Client: My target is pyroglutamyl-peptidase 1 from Psyllidae, and my binder is a nanobody, numbered sequentially along its chain.

Target: MAQAVELDTDTRGETSNALDVTASFKVLITGFGPFKTHTINPSWEAVSLLPDRIPNTNIEIVKEQIQVSYNYVDVTVPALWKKYNPDLVIHVGVSDMADKITLEVCGHRDNYASEDIYRKLPPNLKCKAAELCQCTDSIDVIKTALDVESLVKEFQTNKANINQVLDIDISRVDVCVSSNAGRYLCEYIYYTSLCLDNNRCLFIHVPTINSPYSLQELTQSLLCIIYIISQGQLSK

Starting design: QVQLVESGGGLVQAEGSLRLSCLVSGDEFIVFTPGWYRQAPGKQREFVARILGSGSLEYADSVRGRFTISKDNSKKTLYLQMGSLQPEDTAVYYCRLSFAESYWGQGTQVTVSS

A model of the two together, with the target as the first chain:
């Protein structure tokens, strides 16, 4: 096939070993199932519409729905980490109080006093994954090692370029930072993944659909955040 | 894979009107950015109109004021109302959905006679 002439860089051109067709950056992203008044949770609605791959990149996206259940998180989240061995894990949840897309910087071990969808509480009101942490530091609060402040700055200052590169429009979308994810399943799943590897995970709270952002804007914002993080990792 | 099917093209006299439709087979219609493009014989495909996620409408300068883009999410249908048509509007019109990648319809011919 004449494609070799167009590429010049088949096996000999070696433009970059990090850019070969089989190399991928795998993102596991989760949204929550039904809860309270959310018969279809906005976090899952937004996540489920993400593409399986960002075109013209090696970024692969795997999507999973998580039950609003402490036991489900305890069993399933570690299994998903093992199954996919992802380069990045993002958990997405809805916040009825949020008016911006909110990046959570940390997860707390204690004070999970609200019942899940099966009316269960975690033993001692603590996240079970704390038993798996092999930290030398205090584990009552675990911060992501991702540079959330730089991510926010990049989102805010580079939107126009990213809109063009990804063919999206998040011009009116804003992001902010939080250190209090609310001591429920959102924080519980975040702490669980932080215990497994705090270098490779983030939690994102999204507002409800159309309050103020459309479903389109929510999904496109998640794509933008994935893109920013992935480009930062690949440029290292 | 999502399918895009355009309809409503045809032959119309100058100063006439046409309404194009694009039926989309999947929920990608809700989250992807919908728009219209056109390609005249011997020319590159060019932007006509699109609906942004905020609800804002964008038009090419050559059609602003004469064309109106709209959509109906419940019917997964994108529309282009074309008025004051001129021979220069003669082209194949394509529906596009874009979100990190683009999906295109097969196109519908619009021919404006003088």
């Amino acid at each position: 096939m004449a494609q070799a002439v167009e590429l010049d860089t088949d096996t000999r051109g070696e433009t970059s070993n990090a850019l070969d067709v089989t190399a991928s950056f795998k993102v596991l992203i989760t949204g929550f199932g039904p809860f309270k008044t959310h018969t279809i949770n906005p976090s899952w609605e937004a996540v489920s519409l993400l593409p399986d791959r960002i075109p013209n990149t090696n970024i692969e996206i795997v999507k999973e729905q998580i039950q609003v259940s402490y036991n489900y998180v305890d069993v399933t989240v570690p299994a998903l980490w093992k199954k996919y061995n992802p380069d990045l894990v993002i958990h997405v949840g809805v916040s009825d109080m949020a008016d911006k897309i909110t990046l959570e910087v940390c997860g707390h071990r204690d004070n999970y006093a609200s019942e899940d969808i099966y009316r269960k509480l975690p033993p001692n009101l603590k996240c079970k994954a704390a038993e798996l942490c092999q930290c030398t530091d205090s584990i009552d609060v675990i911060k992501t090692a991702l540079d959330v402040e730089s991510l926010v700055k990049e989102f805010q200052t580079n939107k126009a370029n990213i809109n063009q590169v990804l063919d999206i429009d998040i011009s009116r979308v804003d992001v902010c930072v939080s250190s209090n994810a609310g001591r429920y399943l959102c924080e519980y799943i975040y702490y669980t993944s932080l215990c497994l590897d705090n270098n490779r995970c983030l939690f994102i709270h999204v507002p409800t659909i159309n309050s103020p952002y459309s479903l389109q804007e929510l999904t496109q914002s998640l794509l933008c955040i994935i893109y920013i993080i992935s480009q930062g990792q690949l440029s290292k | 894979q999502v399918q895009l099917v355009e309809s409503g093209g045809g032959l119309v006299q100058a100063e006439g009107s046409l309404r194009l439709s694009c039926l989309v087979s999947g929920d990608e219609f809700i989250v992807f950015t919908p728009g219209w493009y056109r390609q005249a014989p011997g020319k590159q495909r060019e932007f006509v109109a699109r609906i942004l996620g905020s609800g804002s409408l964008e038009y090419a300068d050559s059609v602003r004021g004469r064309f109106t883009i709209s959509k109906d999410n419940s019917k997964k249908t994108l529309y282009l109302q074309m008025g004051s048509l001129q021979p220069e509007d003669t082209a194949v019109y394509y529906c596009r959905l874009s979100f990190a990648e683009s999906y295109w319809g097969q196109g519908t011919q619009v021919t404006v006679s003088s």

What is the site like?

Consultant: It spans helices and loops, mixing the target's nonpolar Leu49, Pro51, Pro55 and Leu223 with its polar Asp167, Asp169, Gln216 and Gln220. All structures and binding outcomes here are computed predictions, not measurements.

Client: How does S54H affect the favourability of binding?

Consultant: It is predicted to go down. Ser54 in CDR2 rests against the target's Arg172, whereas the histidine variant has no reliable placement. The ring may be too bulky there.

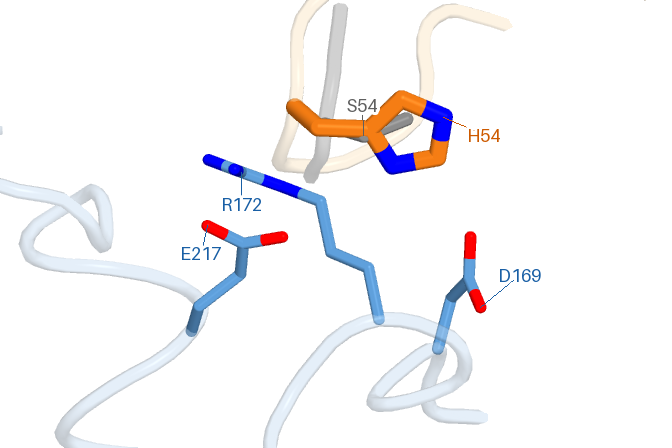
S54H is shown with the old side chain gray, the new one orange, and target residues Asp169, Arg172 and Glu217 blue. Here and below, any dashes link polar atoms that lie close in one sampled model; the description keeps to bonds found in a majority of the models.

Client: Which binds more strongly, F32A or the starting design?

Consultant: The variant, by a wide predicted margin, so it becomes the best design so far. In CDR1, Phe32 hydrogen-bonds through its backbone to the target's Gln216, while Ala32 only grazes that residue and Gln220. Binder Ser54 and Ser102 gain hydrogen bonds to target Glu217 and Asp167, respectively. Binder Val31 and Gly53 lose theirs to Gln216, and Ser98 its bond to Asp167. Removing the ring may let the loops settle differently.

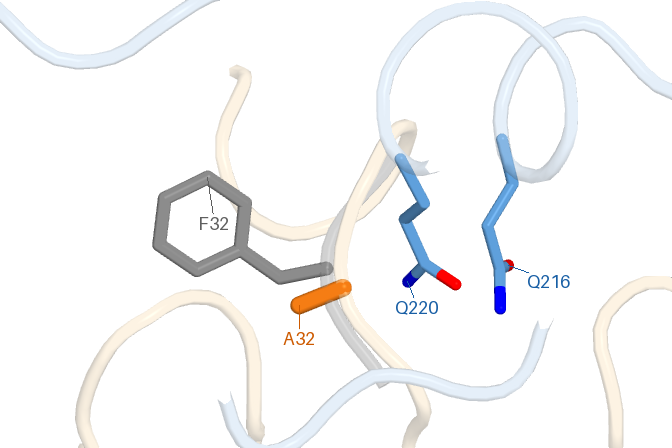
F32A is shown beside target residues Gln216 and Gln220.

Client: What is the impact of adding F99I?

Consultant: Positive, the predictions say, and it carries forward. Phe99 in CDR3 touches the target's Pro51, Ile168, Thr219, Gln220 and Leu223; isoleucine keeps only Gln220 and Leu223. Binder Ala100 leaves target Pro55, but binder Thr33 gains a hydrogen bond to Gln220, which may help offset the lost packing.

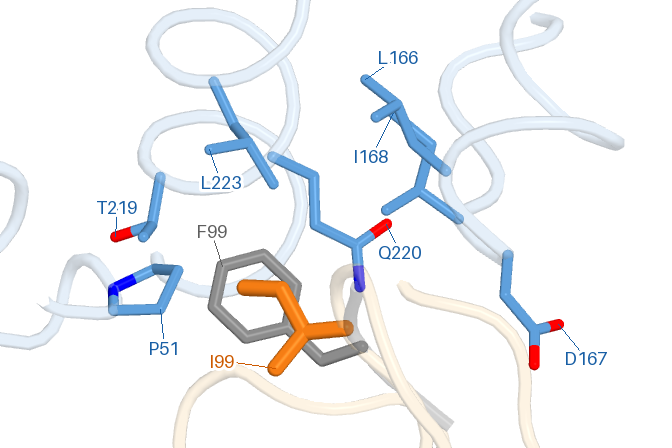
F99I is shown with target residues including Pro51, Ile168, Gln220 and Leu223.

Client: Is D27F/S98K harmful or helpful?

Consultant: Very harmful to predicted binding, with no dependable pose. Beforehand, Asp27 in CDR1 lies against the target's Leu49, and Ser98 in CDR3 hydrogen-bonds to the backbone of target Asp167. Both replacements are larger, but this round alone cannot separate their effects.

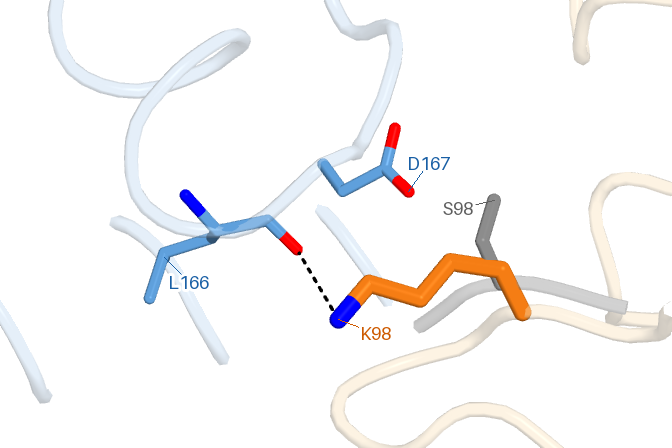
S98K is shown near target residues Leu166 and Asp167.

Client: How does A100L change affinity?

Consultant: It is expected to lower it sharply. Leu100 in CDR3 keeps alanine's backbone hydrogen bond with the target's Leu166 and adds packing against that residue, Pro51, Ile54 and Pro55. Binder Ile30 also gains contact with target Leu49. However, binder Thr33 loses its bond to target Gln220, Ser98 its bond to the Asp167 backbone, and Leu52 its contact with Asp169. The local gain seems to cost fit elsewhere.

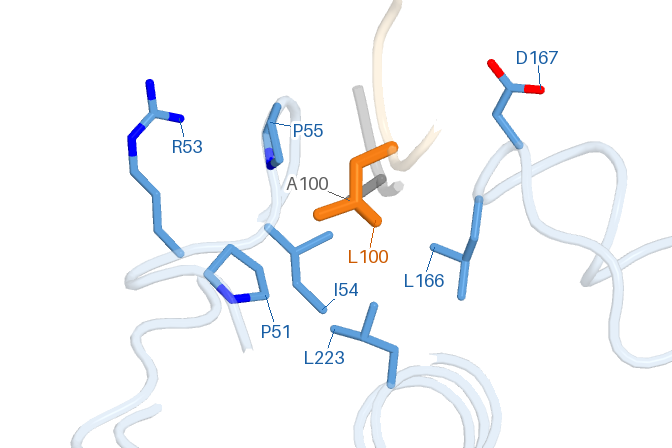
A100L is shown with target residues including Pro51, Ile54, Pro55 and Leu166.

Client: What does T33Q do to binding?

Consultant: Decline, and a steep predicted one. Thr33 in CDR1 hydrogen-bonds to the target's Gln216 and Gln220, while the variant cannot be placed with confidence. Glutamine is also polar, but probably cannot reproduce threonine's geometry.

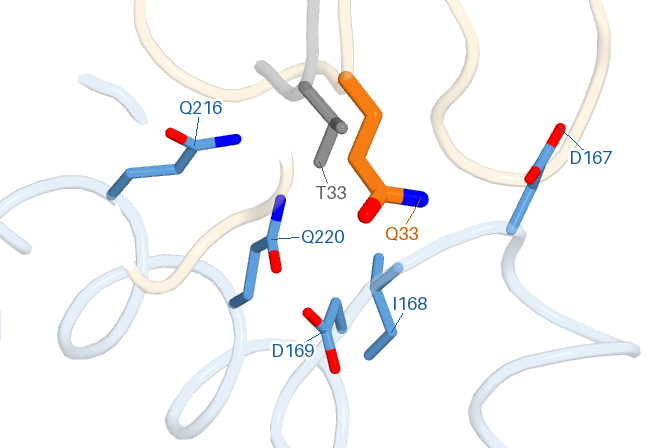
T33Q is shown with target residues including Asp169, Gln216 and Gln220.

Client: What happens to the favourability of binding with V31H?

Consultant: It falls a long way in the predictions. Val31 in CDR1 sits against the target's Leu49 and Thr219, its backbone bonded to Gln220. Histidine yields no convincing arrangement, perhaps because a larger, polar ring suits that spot poorly.

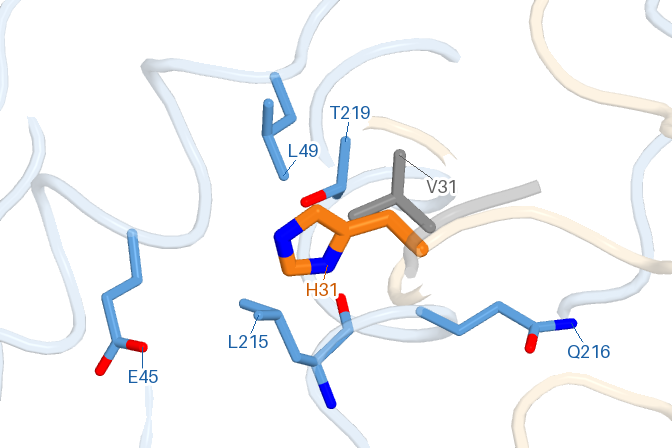
V31H is laid onto the earlier design's pose, near target residues including Leu49, Leu215 and Thr219.

Client: How does E28L rank against the best design so far?

Consultant: The existing design is predicted to bind far more strongly. Neither side chain at this CDR1 position makes lasting contact with the target. Binder Ala32 and Ser98 gain hydrogen bonds to target Gln216 and Asp167, while binder Thr33 loses its bond to Gln216 and Ile99 its packing against target Gln220. The contacts do not readily explain so large a drop.

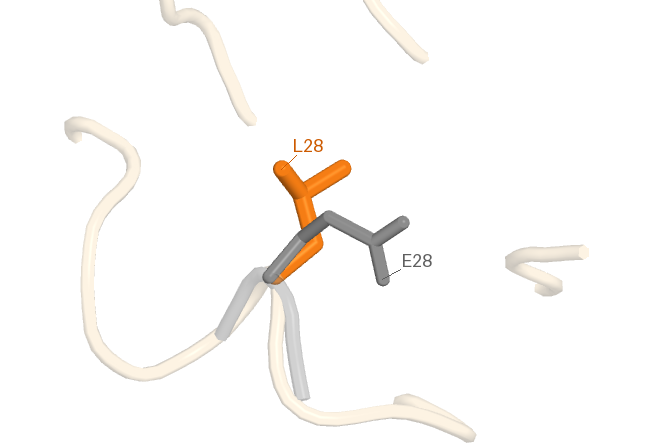
E28L is shown with no target residue close enough to draw.

Client: How would you describe the impact of P34R/I99Y?

Consultant: Strongly negative, as modelled, leaving the binding mode uncertain. Pro34 in CDR1 only brushes the target's Gln216, and binder Ile99 meets target Gln220 and Leu223. Arginine might reshape the loop, or tyrosine's hydroxyl might sit badly in a largely nonpolar patch; neither is tested alone.

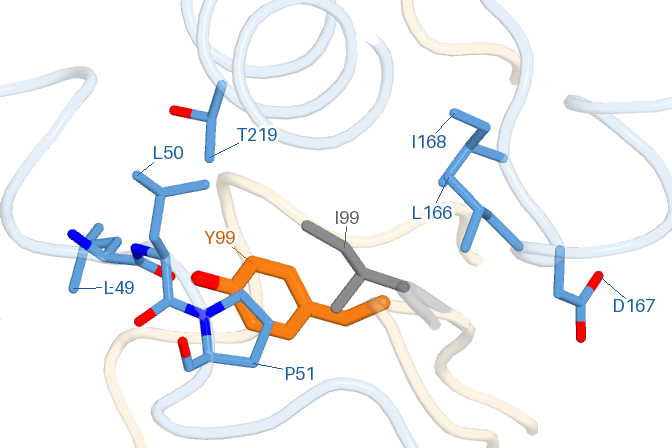
I99Y is laid onto the earlier design's pose, near target residues including Pro51, Leu166 and Ile168.

Client: Does T33S/L52F help or harm?

Consultant: It harms predicted binding greatly, and no trustworthy pose emerges. Serine keeps the hydroxyl of binder Thr33 but drops the methyl that may orient it toward the target's glutamines. Phenylalanine adds bulk where Leu52 in CDR2 meets target Asp169. Either substitution could be responsible.

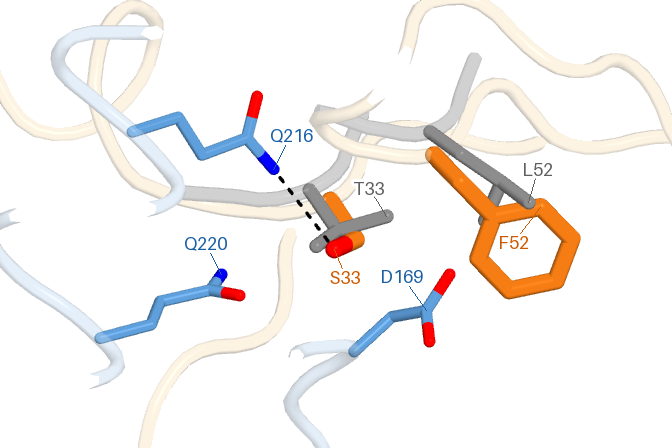
T33S/L52F is shown with target residues Asp169, Gln216 and Gln220.

Client: What does A100K do to affinity?

Consultant: The expectation is a large drop. Binder Ala100 pairs backbone to backbone with the target's Leu166, but the lysine variant finds no settled position. A charge is probably unwelcome among the target's nearby prolines and leucines.

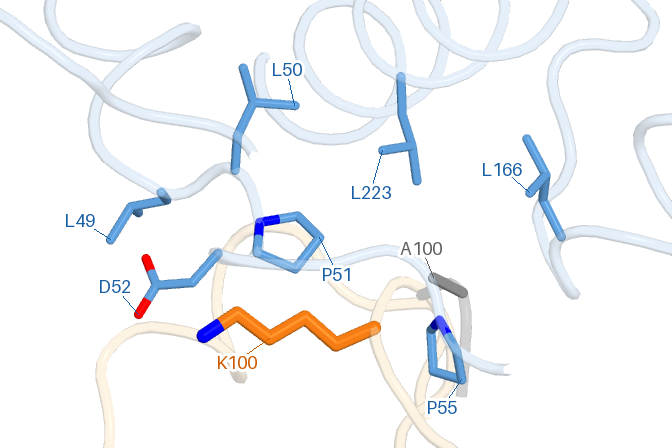
A100K is laid onto the earlier design's pose, near target residues including Pro51, Pro55, Leu166 and Leu223.

Client: Can you sum up I30P/T33Y?

Consultant: Decline, computed to be large. Ile30 in CDR1 skims the target's Leu49, Leu215 and Gln216, and binder Thr33 bonds to the glutamines; the variant has no clear placement. Proline could distort the loop and tyrosine could crowd the interface, but their shares are unknown.

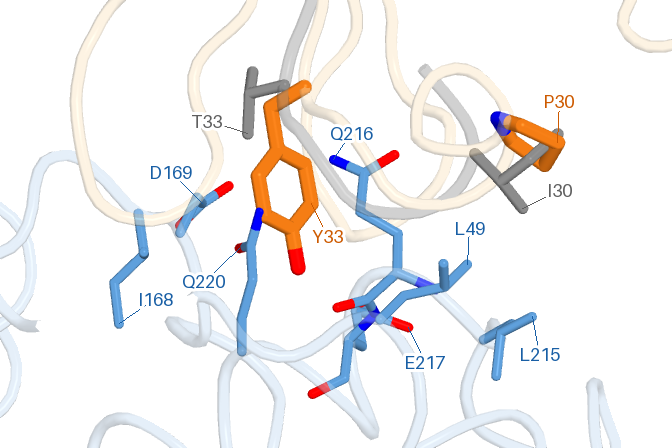
I30P/T33Y is laid onto the earlier design's pose, near target residues including Leu49, Leu215, Gln216 and Gln220.

Client: How does S98K alone affect the favourability of binding?

Consultant: It is predicted to go far down, again without a reliable pose. Pairing lysine with the target's Asp167 sounds attractive, but the small binder serine nestles against that residue and bonds to its backbone, a fit lysine probably cannot copy. This substitution could by itself account for the D27F/S98K result.

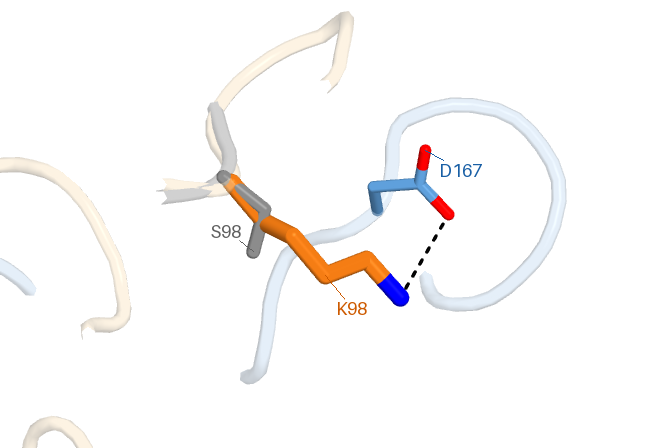
S98K is shown beside target residue Asp167.

Client: Which is stronger, L52H or the best design so far?

Consultant: The best design so far, by prediction. Binder His52 keeps leucine's contact with the target's Asp169 and adds a hydrogen bond to it. That bond may not repay the cost of stripping water from the polar groups.

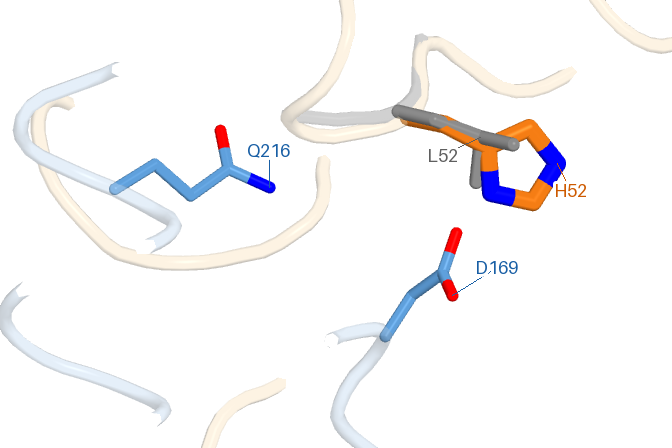
L52H is shown with target residues Asp169 and Gln216.

Client: And the impact of I99F/A100L?

Consultant: Positive in the predictions, so both are kept. Binder Phe99 regains the target's Pro51 and Ile168 alongside Gln220 and Leu223. Binder Leu100 lies against target Pro51, Pro55, Leu166 and Leu223, retaining its backbone bond. Binder Ile30 replaces Val31 against target Leu49, and Ser98 gains a bond to Asp167, though Thr33 loses its bond to Gln220 and Leu52 its contact with Asp169. Leu100 fares badly beside Ile99 and well beside Phe99, suggesting that these neighbours pack as a unit.

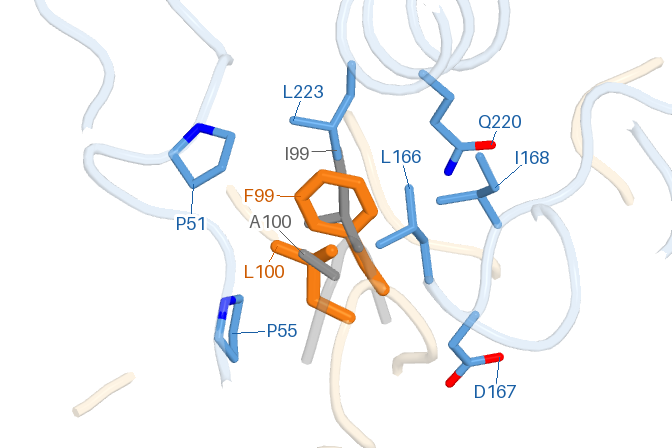
I99F/A100L is shown with target residues including Pro51, Pro55, Leu166, Ile168 and Leu223.

Client: Which design is best overall?

Consultant: The starting nanobody with F32A/A100L, position 99 having returned to phenylalanine. It is predicted to bind far better than the start, with a confidently modelled interface.

Final design: QVQLVESGGGLVQAEGSLRLSCLVSGDEFIVATPGWYRQAPGKQREFVARILGSGSLEYADSVRGRFTISKDNSKKTLYLQMGSLQPEDTAVYYCRLSFLESYWGQGTQVTVSS

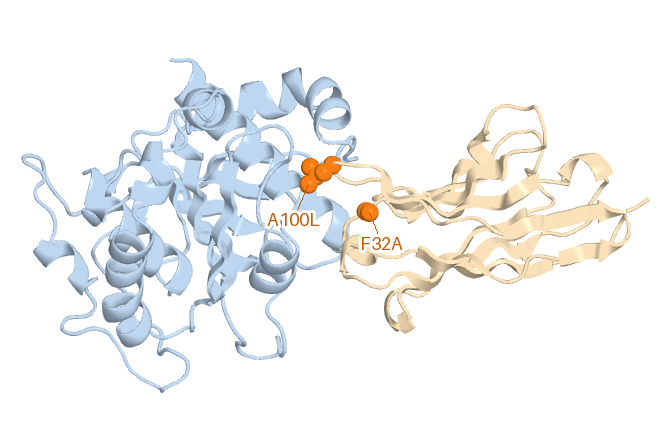
The whole final complex is shown with the target pale blue, the binder pale orange, and side chains differing from the start as orange spheres.

Client: So what does this target want from a binder?

Consultant: The predictions favour a matched hydrophobic pair in CDR3, Phe99 and Leu100, covering the target's patch around Pro51, Leu166 and Leu223, with a small Ser98 bonding to target Asp167. In CDR1 they favour a small Ala32, nonpolar Ile30 and Val31 against target Leu49, Leu215 and Thr219, and Thr33 bonding to target Gln216. In CDR2, Gly53 and Ser54 offer backbone bonds to target Ser214 and Glu217.

On the binder, they disfavour lysine at 98 or 100, histidine at 31, 52 or 54, glutamine at 33, leucine at 28, and Leu100 paired with Ile99. Positions 99 and 100 are best judged together.